The binder covers a helical face of a STAS domain-containing protein from Desulfobacula sp. Glutamates and lysines dominate this surface, with small hydrophobic patches between them.

Target: MEPSVSIKDITIKNINGKTVLGPVTSLTHKNCEQLERFFKNLLTKGVVDIVIDMKSVPLLDSCALELLVEMKNQLKKKGSDLIISDMNDVCTDILVCVKLINEFKIISTKKSRL

Starting antibody Fv: VH: EVQLVESGGGLIQPGGSLRLSCAASGLDLDDYKMSWVRQAPGKGLEWVSVIRLLGLTYYADSVKGRFTISRDNSKNTLYLQMNSLRAEDTAVYYCARSDFGLDSWGQGTLVTVSS VL: DIQMTQSPSSLSASVGDRVTITCQASQDVDFILNWYQQKPGKAPKLLIYDASSLHTGVPSRFSGSGSGTDFTFTISSLQPEDIATYYCQQDSFSSSTFGQGTRLEIK

Predicted starting complex, target first:
Amino acid sequence: MEPSVSIKDITIKNINGKTVLGPVTSLTHKNCEQLERFFKNLLTKGVVDIVIDMKSVPLLDSCALELLVEMKNQLKKKGSDLIISDMNDVCTDILVCVKLINEFKIISTKKSRL
Amino acid sequence: EVQLVESGGGLIQPGGSLRLSCAASGLDLDDYKMSWVRQAPGKGLEWVSVIRLLGLTYYADSVKGRFTISRDNSKNTLYLQMNSLRAEDTAVYYCARSDFGLDSWGQGTLVTVSS
Amino acid sequence: DIQMTQSPSSLSASVGDRVTITCQASQDVDFILNWYQQKPGKAPKLLIYDASSLHTGVPSRFSGSGSGTDFTFTISSLQPEDIATYYCQQDSFSSSTFGQGTRLEIK
């Protein structure tokens, strides 16, 4: 387990060889450029196993949607895919409404076998 | 191979309207950010507009309210609708794909706005 | 809007010279700074993206460095085919700005 790094509203952790970006508030135009910069920096370092942890994200706006689609496409060009985890019902409904729910690999870490 | 081919440039009077087209091949337009960049004769590059993957658009202040970027994914074609044209809009207009930077450019189409 | 200022506006150099062009942003643009080459009568070509990453097929004599507000583009050994105008570009989520360009000539 690697130490976490938090810059403003986004944490970065390394968990089991995956880099986990954890926005800690709504993902909107206010922090999309910062998330984009973290992502591009990871790509520059050759990191392609990336998870966006959405458990602390109450809301997405159109800037966030644009960024998530772009991140997915760029990772696919490098032979990987973007994983999104632990979305709430509001963010899930947004993806359904804009017809993007099936475009992402979405997982839940709440359900674990005991 | 990616190819971008602009068309629709020409001579127009101030206040007129013109629509530029950019036909794309070798890529699917909705997988990339697409931009218009212009260059006045003898001058530098000026970014004009971008349409992002889901259709969110942005414009340079110099063209806001007058120009509209759009695309038709069924025709794999990008458009720039230019209204209320001014002499300072005279330029070669390029369409460009953004991946890591603007890595594919068309040949440009000349728009001349003159009395 | 972010302003991008290139220095110098023009320069002449001999084949084999090391050439350096700078680009200064009016505010922090992190790493998102690209460099382009444009030869007369041609569309621009991407050389370097994200400050220092070489675009596919670009010769290794081209390089870039910097972050924040101050960026440098270098040709380690100038070749005759490098006559061109060079542009930096910041590329943010909602806007983009090019520098004014640097015209490079061979003595």

All structures and outcomes here are computed, so they predict binding rather than measure it. H: and L: mark the antibody's heavy and light chains, each numbered sequentially, and residues without a prefix belong to the target. Each mutant is made from and compared with the current lead, initially the starting antibody.

## Mutant 1: H:31, L:92 and L:93

The replacements are H:Asp31 to His, L:Ser92 to Lys and L:Phe93 to His. The aspartate makes a backbone hydrogen bond with Asn73, the serine grazes Glu33, and the phenylalanine rests against Glu33 and Cys63.

Computed binding goes down sharply. No reliable pose emerges, so contacts cannot explain the loss or assign it to one replacement.

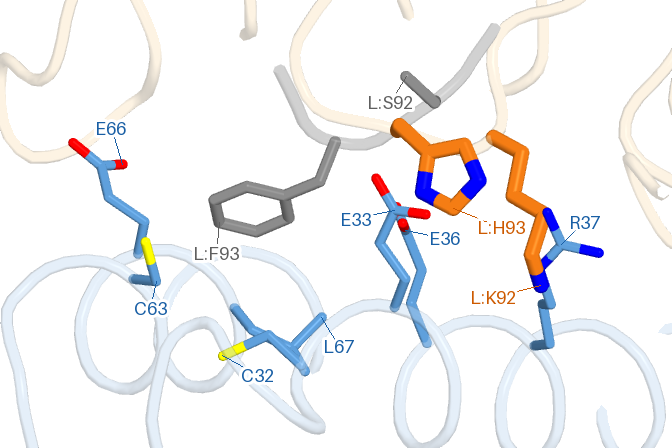
L:Phe93 to His and L:Ser92 to Lys near Glu33 and Cys63, overlaid on the earlier pose, with old side chains gray, new ones orange and target residues blue. Throughout, dashed lines are the polar contacts of just the one model drawn; the description keeps to bonds found in a majority of the models.

## Mutant 2: L:93

L:Phe93 to Pro exchanges the CDR-L3 ring that lies against Glu33 and Cys63.

The predicted loss is large, and the model cannot place the antibody with confidence. Proline restricts the backbone and lacks an amide hydrogen, either of which may disturb this loop.

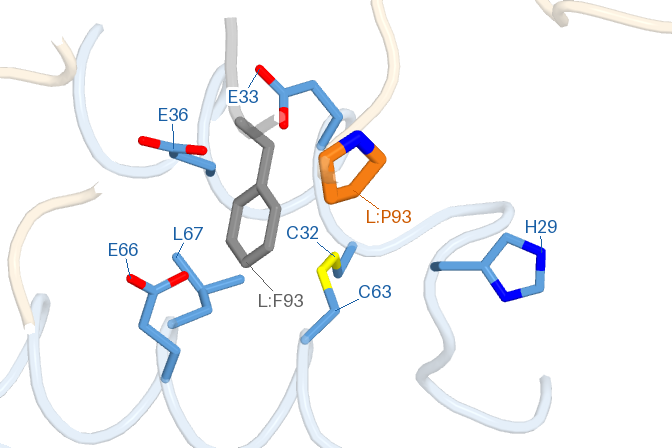
L:Phe93 to Pro near Glu33, Glu36 and Cys63.

## Mutant 3: L:30, L:32 and L:93

This mutant combines L:Asp30 to Gly, L:Ile32 to Met and L:Phe93 to Leu. The old residues contact Arg37, Lys40, and Glu33 with Cys63, respectively.

The modelled interaction gets much stronger, and this becomes the current lead. L:Gly30 only brushes Arg37, but L:Met32 spreads across Glu36, Arg37 and Lys40. L:Leu93 keeps the ring's partners, reaches Leu67 and forms a backbone hydrogen bond with Glu36. Elsewhere, hydrogen bonds join L:Tyr49 to Lys78 and L:Ser94 to Glu33, while H:Phe100 displaces H:Tyr32 as a packing partner of Lys77. Flexible aliphatic side chains may settle better against these helices, although no replacement can take sole credit.

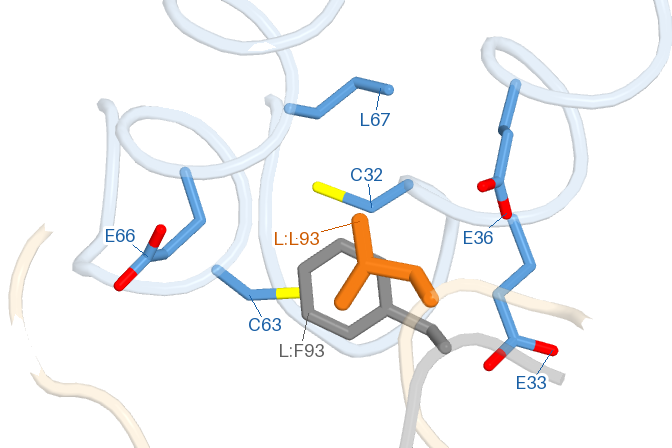
L:Phe93 to Leu among Glu33, Glu36, Cys63 and Leu67.

## Mutant 4: H:54 and H:100

H:Leu54 to Ile is paired with H:Phe100 to Ile. The leucine sits among Leu65, Glu66, Val69 and Leu100, with a backbone hydrogen bond to Glu66. The phenylalanine lies against Gln74, Lys77 and Lys78.

A large predicted loss follows, with no dependable pose. Isoleucine is hydrophobic too, but branches nearer the backbone, so shape may matter at either site.

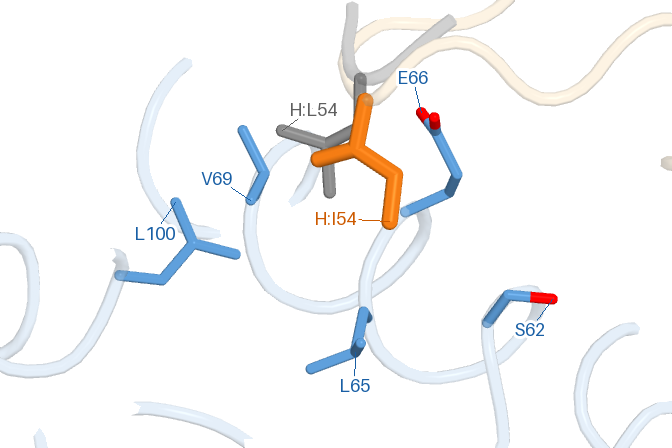
H:Leu54 to Ile near Leu65, Val69 and Leu100.

## Mutant 5: H:55

H:Gly55 to Tyr adds a side chain in CDR-H2, where the glycine backbone hydrogen-bonds to Glu66.

The modelled interaction gets much weaker. That bond survives, but the ring finds no new partner and H:Leu53 loses contact with Glu70. The loop may need a backbone conformation that glycine adopts most easily.

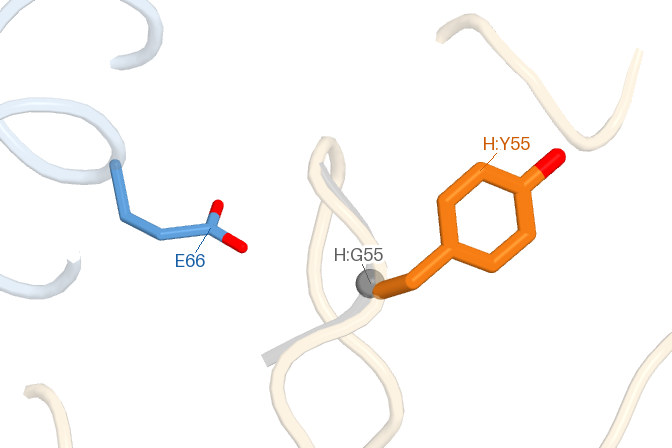
H:Gly55 to Tyr beside Glu66.

## Mutant 6: H:58 and L:31

H:Tyr58 to Ser changes a residue at the fringe of Cys63, and L:Phe31 to Ile changes one resting on Asn41 and Thr44.

Computed binding goes down. The serine has no stable contact, and the isoleucine touches Lys40 and Asn41 but misses Thr44. Although CDR-L3 gains contacts, the H:Lys33 salt bridge to Glu70 and the L:Tyr49 bond to Lys78 disappear. Removing either ring could have shifted the fit.

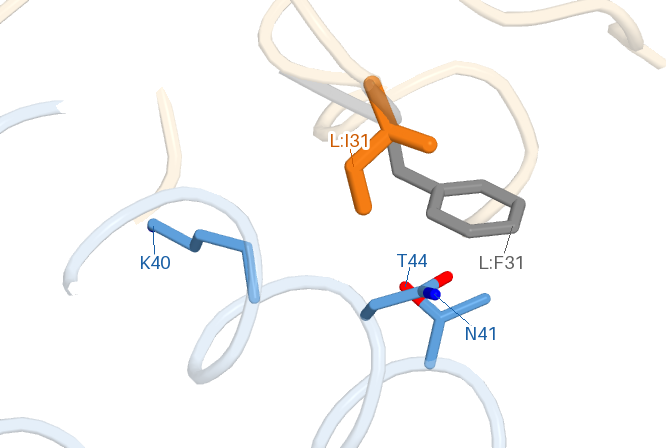
L:Phe31 to Ile near Lys40, Asn41 and Thr44.

## Mutant 7: L:52

L:Ser52 to Ile enlarges a CDR-L2 residue that only just reaches Thr44.

The result is a predicted gain, and the replacement is carried forward. The isoleucine packs against Thr44, and L:Phe31 extends its contact to Lys45. Covering the threonine's methyl group with a nonpolar side chain probably helps close this edge of the interface.

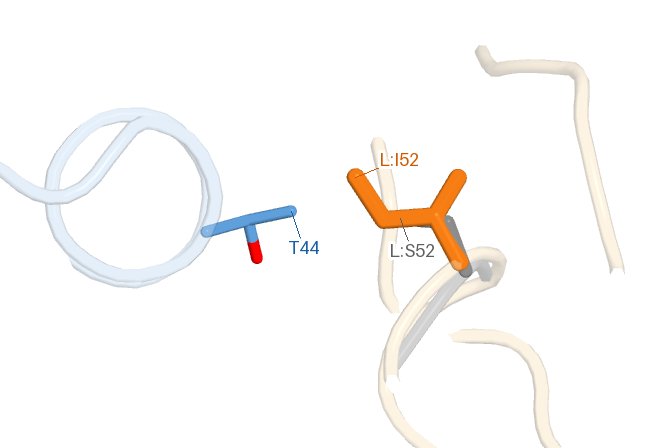
L:Ser52 to Ile beside Thr44.

## Mutant 8: L:93

L:Leu93 to Ile moves the branch of a side chain touching Glu33, Cys63 and Leu67. The leucine also has a backbone hydrogen bond with Glu36.

Computed binding holds about level, so leucine stays. Isoleucine retains the bond and the contacts with Cys63 and Leu67, while packing against Glu36 in place of Glu33. L:Ser92 bonds to Glu33 as L:Ser94 loses its backbone bond there. The site appears to accept either isomer.

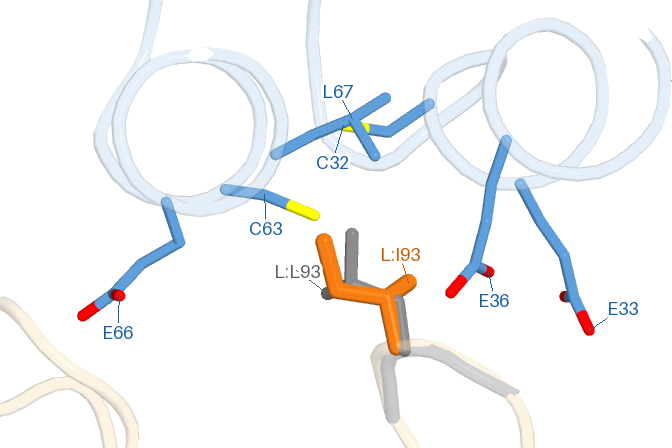
L:Leu93 to Ile near Glu36, Cys63 and Leu67.

## Mutant 9: H:54, L:31 and L:49

Here the replacements are H:Leu54 to Val, L:Phe31 to Asn and L:Tyr49 to Ile. The leucine occupies the patch around Leu65, Val69 and Leu100, the phenylalanine covers Asn41, Thr44 and Lys45, and the framework tyrosine hydrogen-bonds to Lys78.

Predicted binding falls steeply, leaving no trustworthy pose. Every replacement shrinks a contacting side chain, and any of them could be responsible.

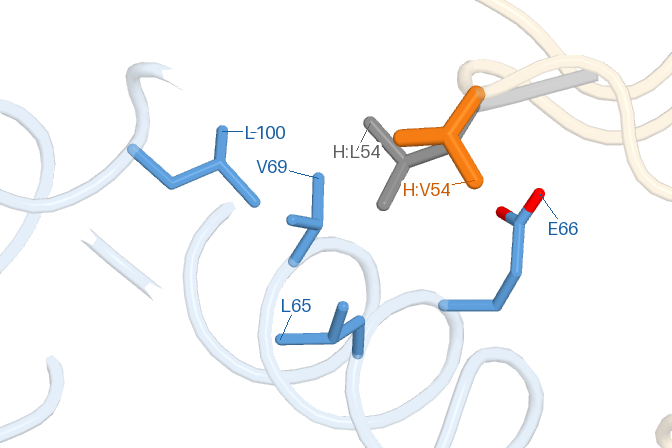
H:Leu54 to Val near Leu65, Val69 and Leu100, overlaid on the earlier pose.

## Mutant 10: H:33, H:52 and H:53

H:Lys33 to Arg, H:Arg52 to Lys and H:Leu53 to Phe all border Glu70. Both basic residues form salt bridges with it, and the arginine also touches Glu66. The leucine contacts Val69 and Glu70 and has a backbone bond to Glu66.

The modelled interaction gets weaker. H:Arg33 keeps its bridge, but H:Lys52 touches only Glu66. H:Phe53 retains Val69 and the backbone bond while losing Glu70. Conserving charge does not conserve geometry, and looser contact around Glu70 may be the cost.

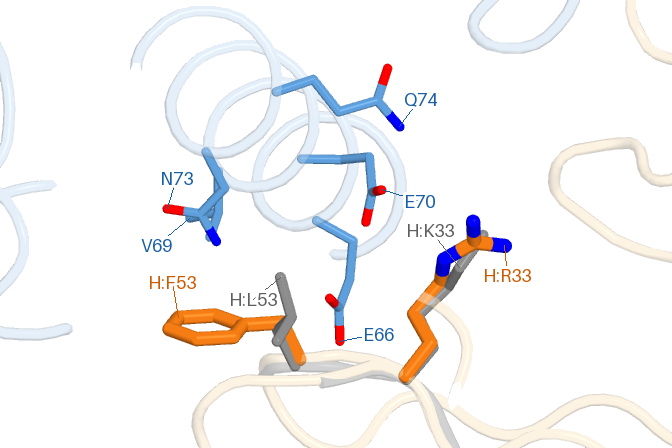
H:Leu53 to Phe and H:Lys33 to Arg near Glu66, Val69 and Glu70.

## Mutant 11: H:52 and H:53

H:Arg52 to His accompanies H:Leu53 to Phe. The arginine touches Glu66 and bridges to Glu70, while the leucine lies on Val69 and Glu70.

Computed binding goes up, making this the current lead. H:His52 packs against Glu66 without a salt bridge, and H:Phe53 covers both Val69 and Glu70. L:Ser92 gains a bond to Glu33 as L:Leu93 leaves it. The bridge from H:52 thus seems dispensable. Since mutant 10 has the same phenylalanine, the difference lies at H:33 or H:52, where lysine and histidine may let the ring sit better.

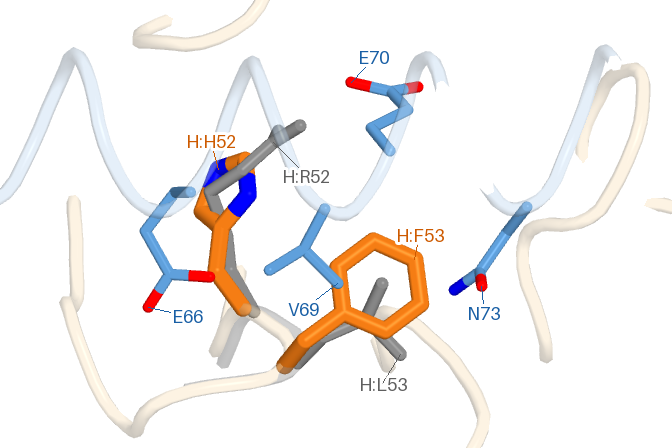
H:Leu53 to Phe and H:Arg52 to His near Glu66, Val69 and Glu70.

## Mutant 12: H:53 and L:50

H:Phe53 to Thr trims the side chain over Val69 and Glu70, and L:Asp50 to Tyr replaces the salt-bridge partner of Lys40.

The prediction is essentially unchanged, and neither replacement is kept. The threonine holds Val69 but loses Glu70. The tyrosine lies against Lys40 and hydrogen-bonds to Gln74, while H:Lys33 loses its packing with Glu70 and sits near the like-charged Lys40. Gains and losses may cancel.

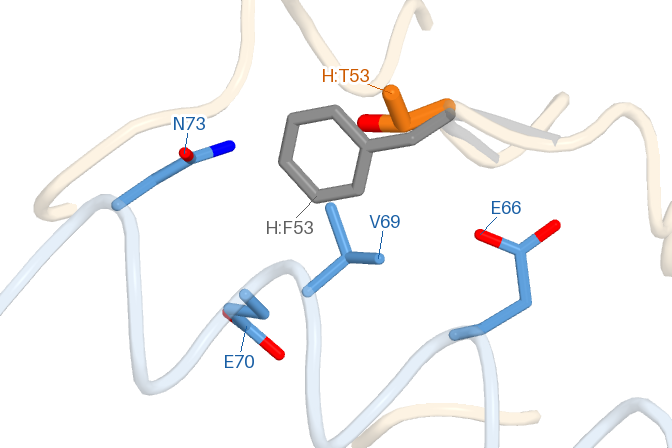
H:Phe53 to Thr near Val69 and Glu70.

## Mutant 13: H:53, L:32 and L:93

This mutant carries H:Phe53 to Tyr, L:Met32 to His and L:Leu93 to Tyr. The old side chains cover Val69 and Glu70; Glu36, Arg37 and Lys40; and Cys63 and Leu67, respectively.

The predicted loss is large. H:Tyr53 gives up Glu70, and L:His32 gives up Arg37. L:Tyr93 touches Glu33, Cys63 and Glu66 and bonds to the Cys63 backbone, but loses Leu67 and the bond to Glu36. These polar rings may fit less closely, though their effects cannot be separated.

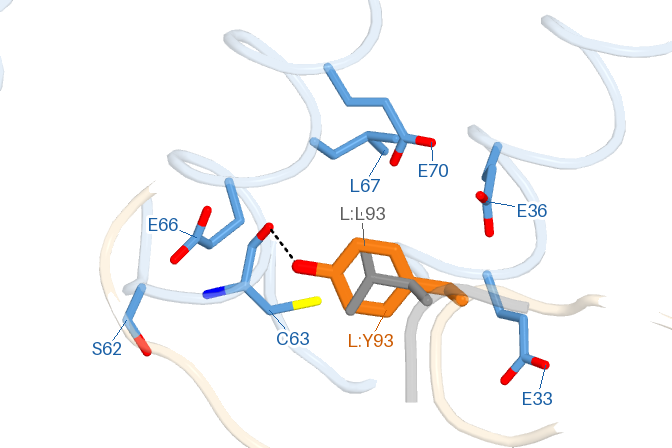
L:Leu93 to Tyr among Glu33, Cys63, Glu66 and Leu67.

## Mutant 14: H:55 and L:93

H:Gly55 to Arg alters the backbone partner of Glu66, and L:Leu93 to Trp enlarges the residue against Cys63 and Leu67.

Computed binding drops far below that of the current lead. The arginine keeps the backbone bond but forms no salt bridge. The tryptophan spreads onto Glu33, Glu36 and Glu66, yet loses the backbone bond to Glu36. H:Lys33 bridges to Glu36, while heavy-chain packing against Ser62, Glu70 and Leu100 thins. Given mutant 5, losing glycine could suffice, so the tryptophan's share is uncertain.

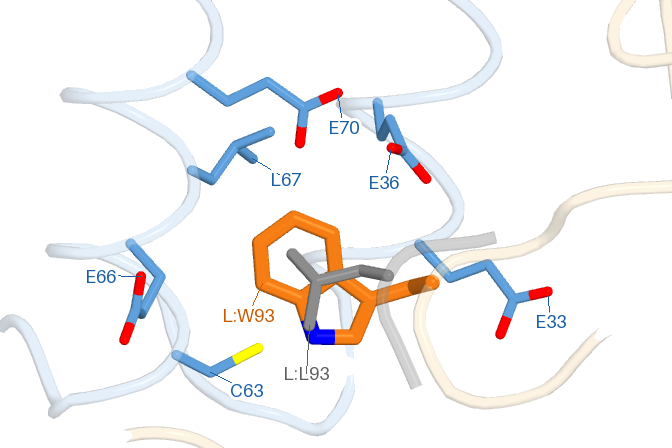
L:Leu93 to Trp among Glu36, Cys63, Glu66 and Leu67.

## Mutant 15: H:32 and L:49

H:Tyr32 to Lys and L:Tyr49 to Thr replace a ring that skims Lys77 and another that hydrogen-bonds to Lys78.

The modelled interaction gets weaker. Neither new residue holds a steady contact, and H:Lys33 stops packing against Glu70. Threonine is probably too short to reach Lys78, and the added positive charge may sit poorly near Lys77.

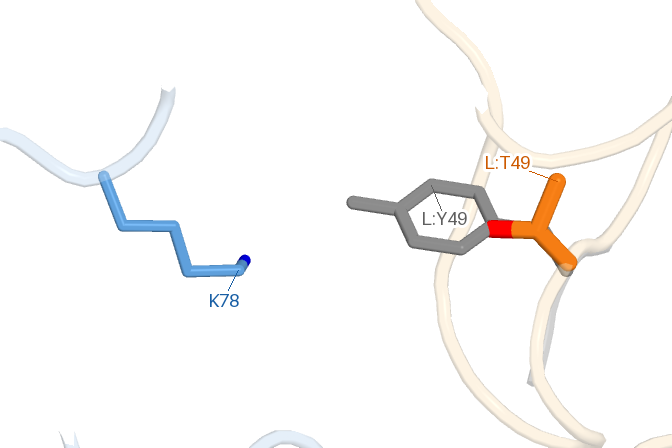
L:Tyr49 to Thr near Lys78.

## Mutant 16: L:31 and L:92

L:Phe31 to Tyr adds a hydroxyl to the ring over Asn41, Thr44 and Lys45. L:Ser92 to Asn changes a hydrogen-bond partner of Glu33.

Computed binding scarcely moves, and the current lead stands. The tyrosine keeps the same contacts, suggesting room for the hydroxyl. The asparagine merely brushes Glu33 and Glu36, and L:Ser94 loses its backbone bond to Glu33, so those bonds appear expendable here.

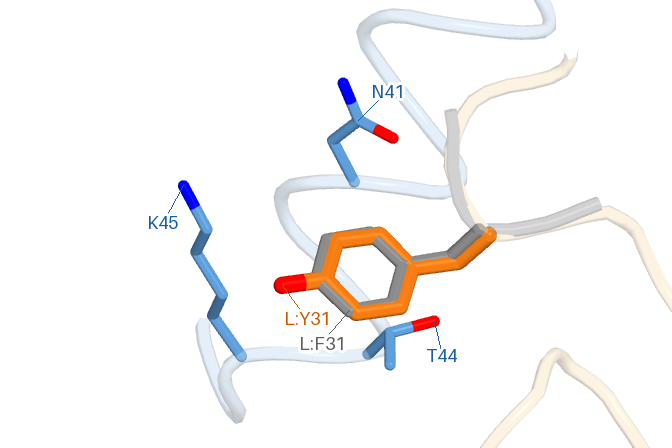
L:Phe31 to Tyr near Asn41, Thr44 and Lys45.

## The resulting design

The best design is mutant 11, with a confidently modelled interface and a large predicted gain over the start. It carries H:Arg52 to His, H:Leu53 to Phe, L:Asp30 to Gly, L:Ile32 to Met, L:Ser52 to Ile and L:Phe93 to Leu.

Final sequence: VH: EVQLVESGGGLIQPGGSLRLSCAASGLDLDDYKMSWVRQAPGKGLEWVSVIHFLGLTYYADSVKGRFTISRDNSKNTLYLQMNSLRAEDTAVYYCARSDFGLDSWGQGTLVTVSS VL: DIQMTQSPSSLSASVGDRVTITCQASQDVGFMLNWYQQKPGKAPKLLIYDAISLHTGVPSRFSGSGSGTDFTFTISSLQPEDIATYYCQQDSLSSSTFGQGTRLEIK

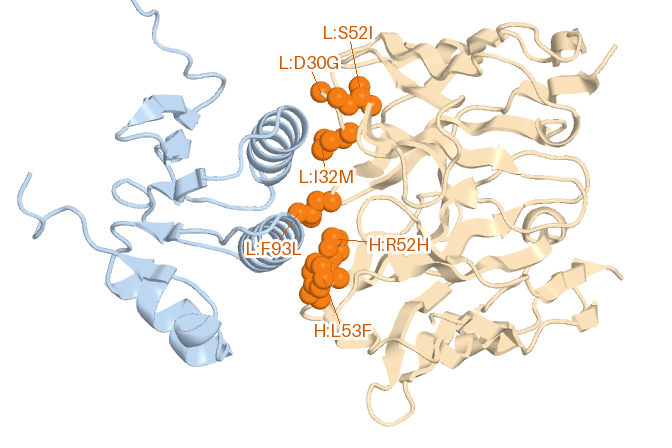
The final complex, with the target pale blue, the binder pale orange and the changed side chains as orange spheres.

## What the target wants

The predictions favor nonpolar side chains fitted to this charged face. On the heavy chain, H:53 to H:56 wrap Glu66 with backbone hydrogen bonds, H:Leu54 covers the patch of Leu65, Val69 and Leu100, and H:Gly55 is best left alone. H:His52 and H:Phe53 are favored as a pair, while H:Phe100 lies across Leu43, Gln74, Lys77 and Lys78.

On the light chain, they favor leucine or isoleucine at L:93 against Cys63 and Leu67, isoleucine at L:52 against Thr44, methionine at L:32 and an aromatic ring at L:31. The design also retains salt bridges from H:Lys33 to Glu70, H:Asp99 to Lys77 and L:Asp50 to Lys40, and the L:Tyr49 bond to Lys78.

The clearest changes to avoid are proline at L:93 and bulk at H:55. Polar or larger rings at L:93, β-branched residues at H:54 and shorter side chains at L:31 or L:49 also accompany predicted losses, though only in combination with other replacements.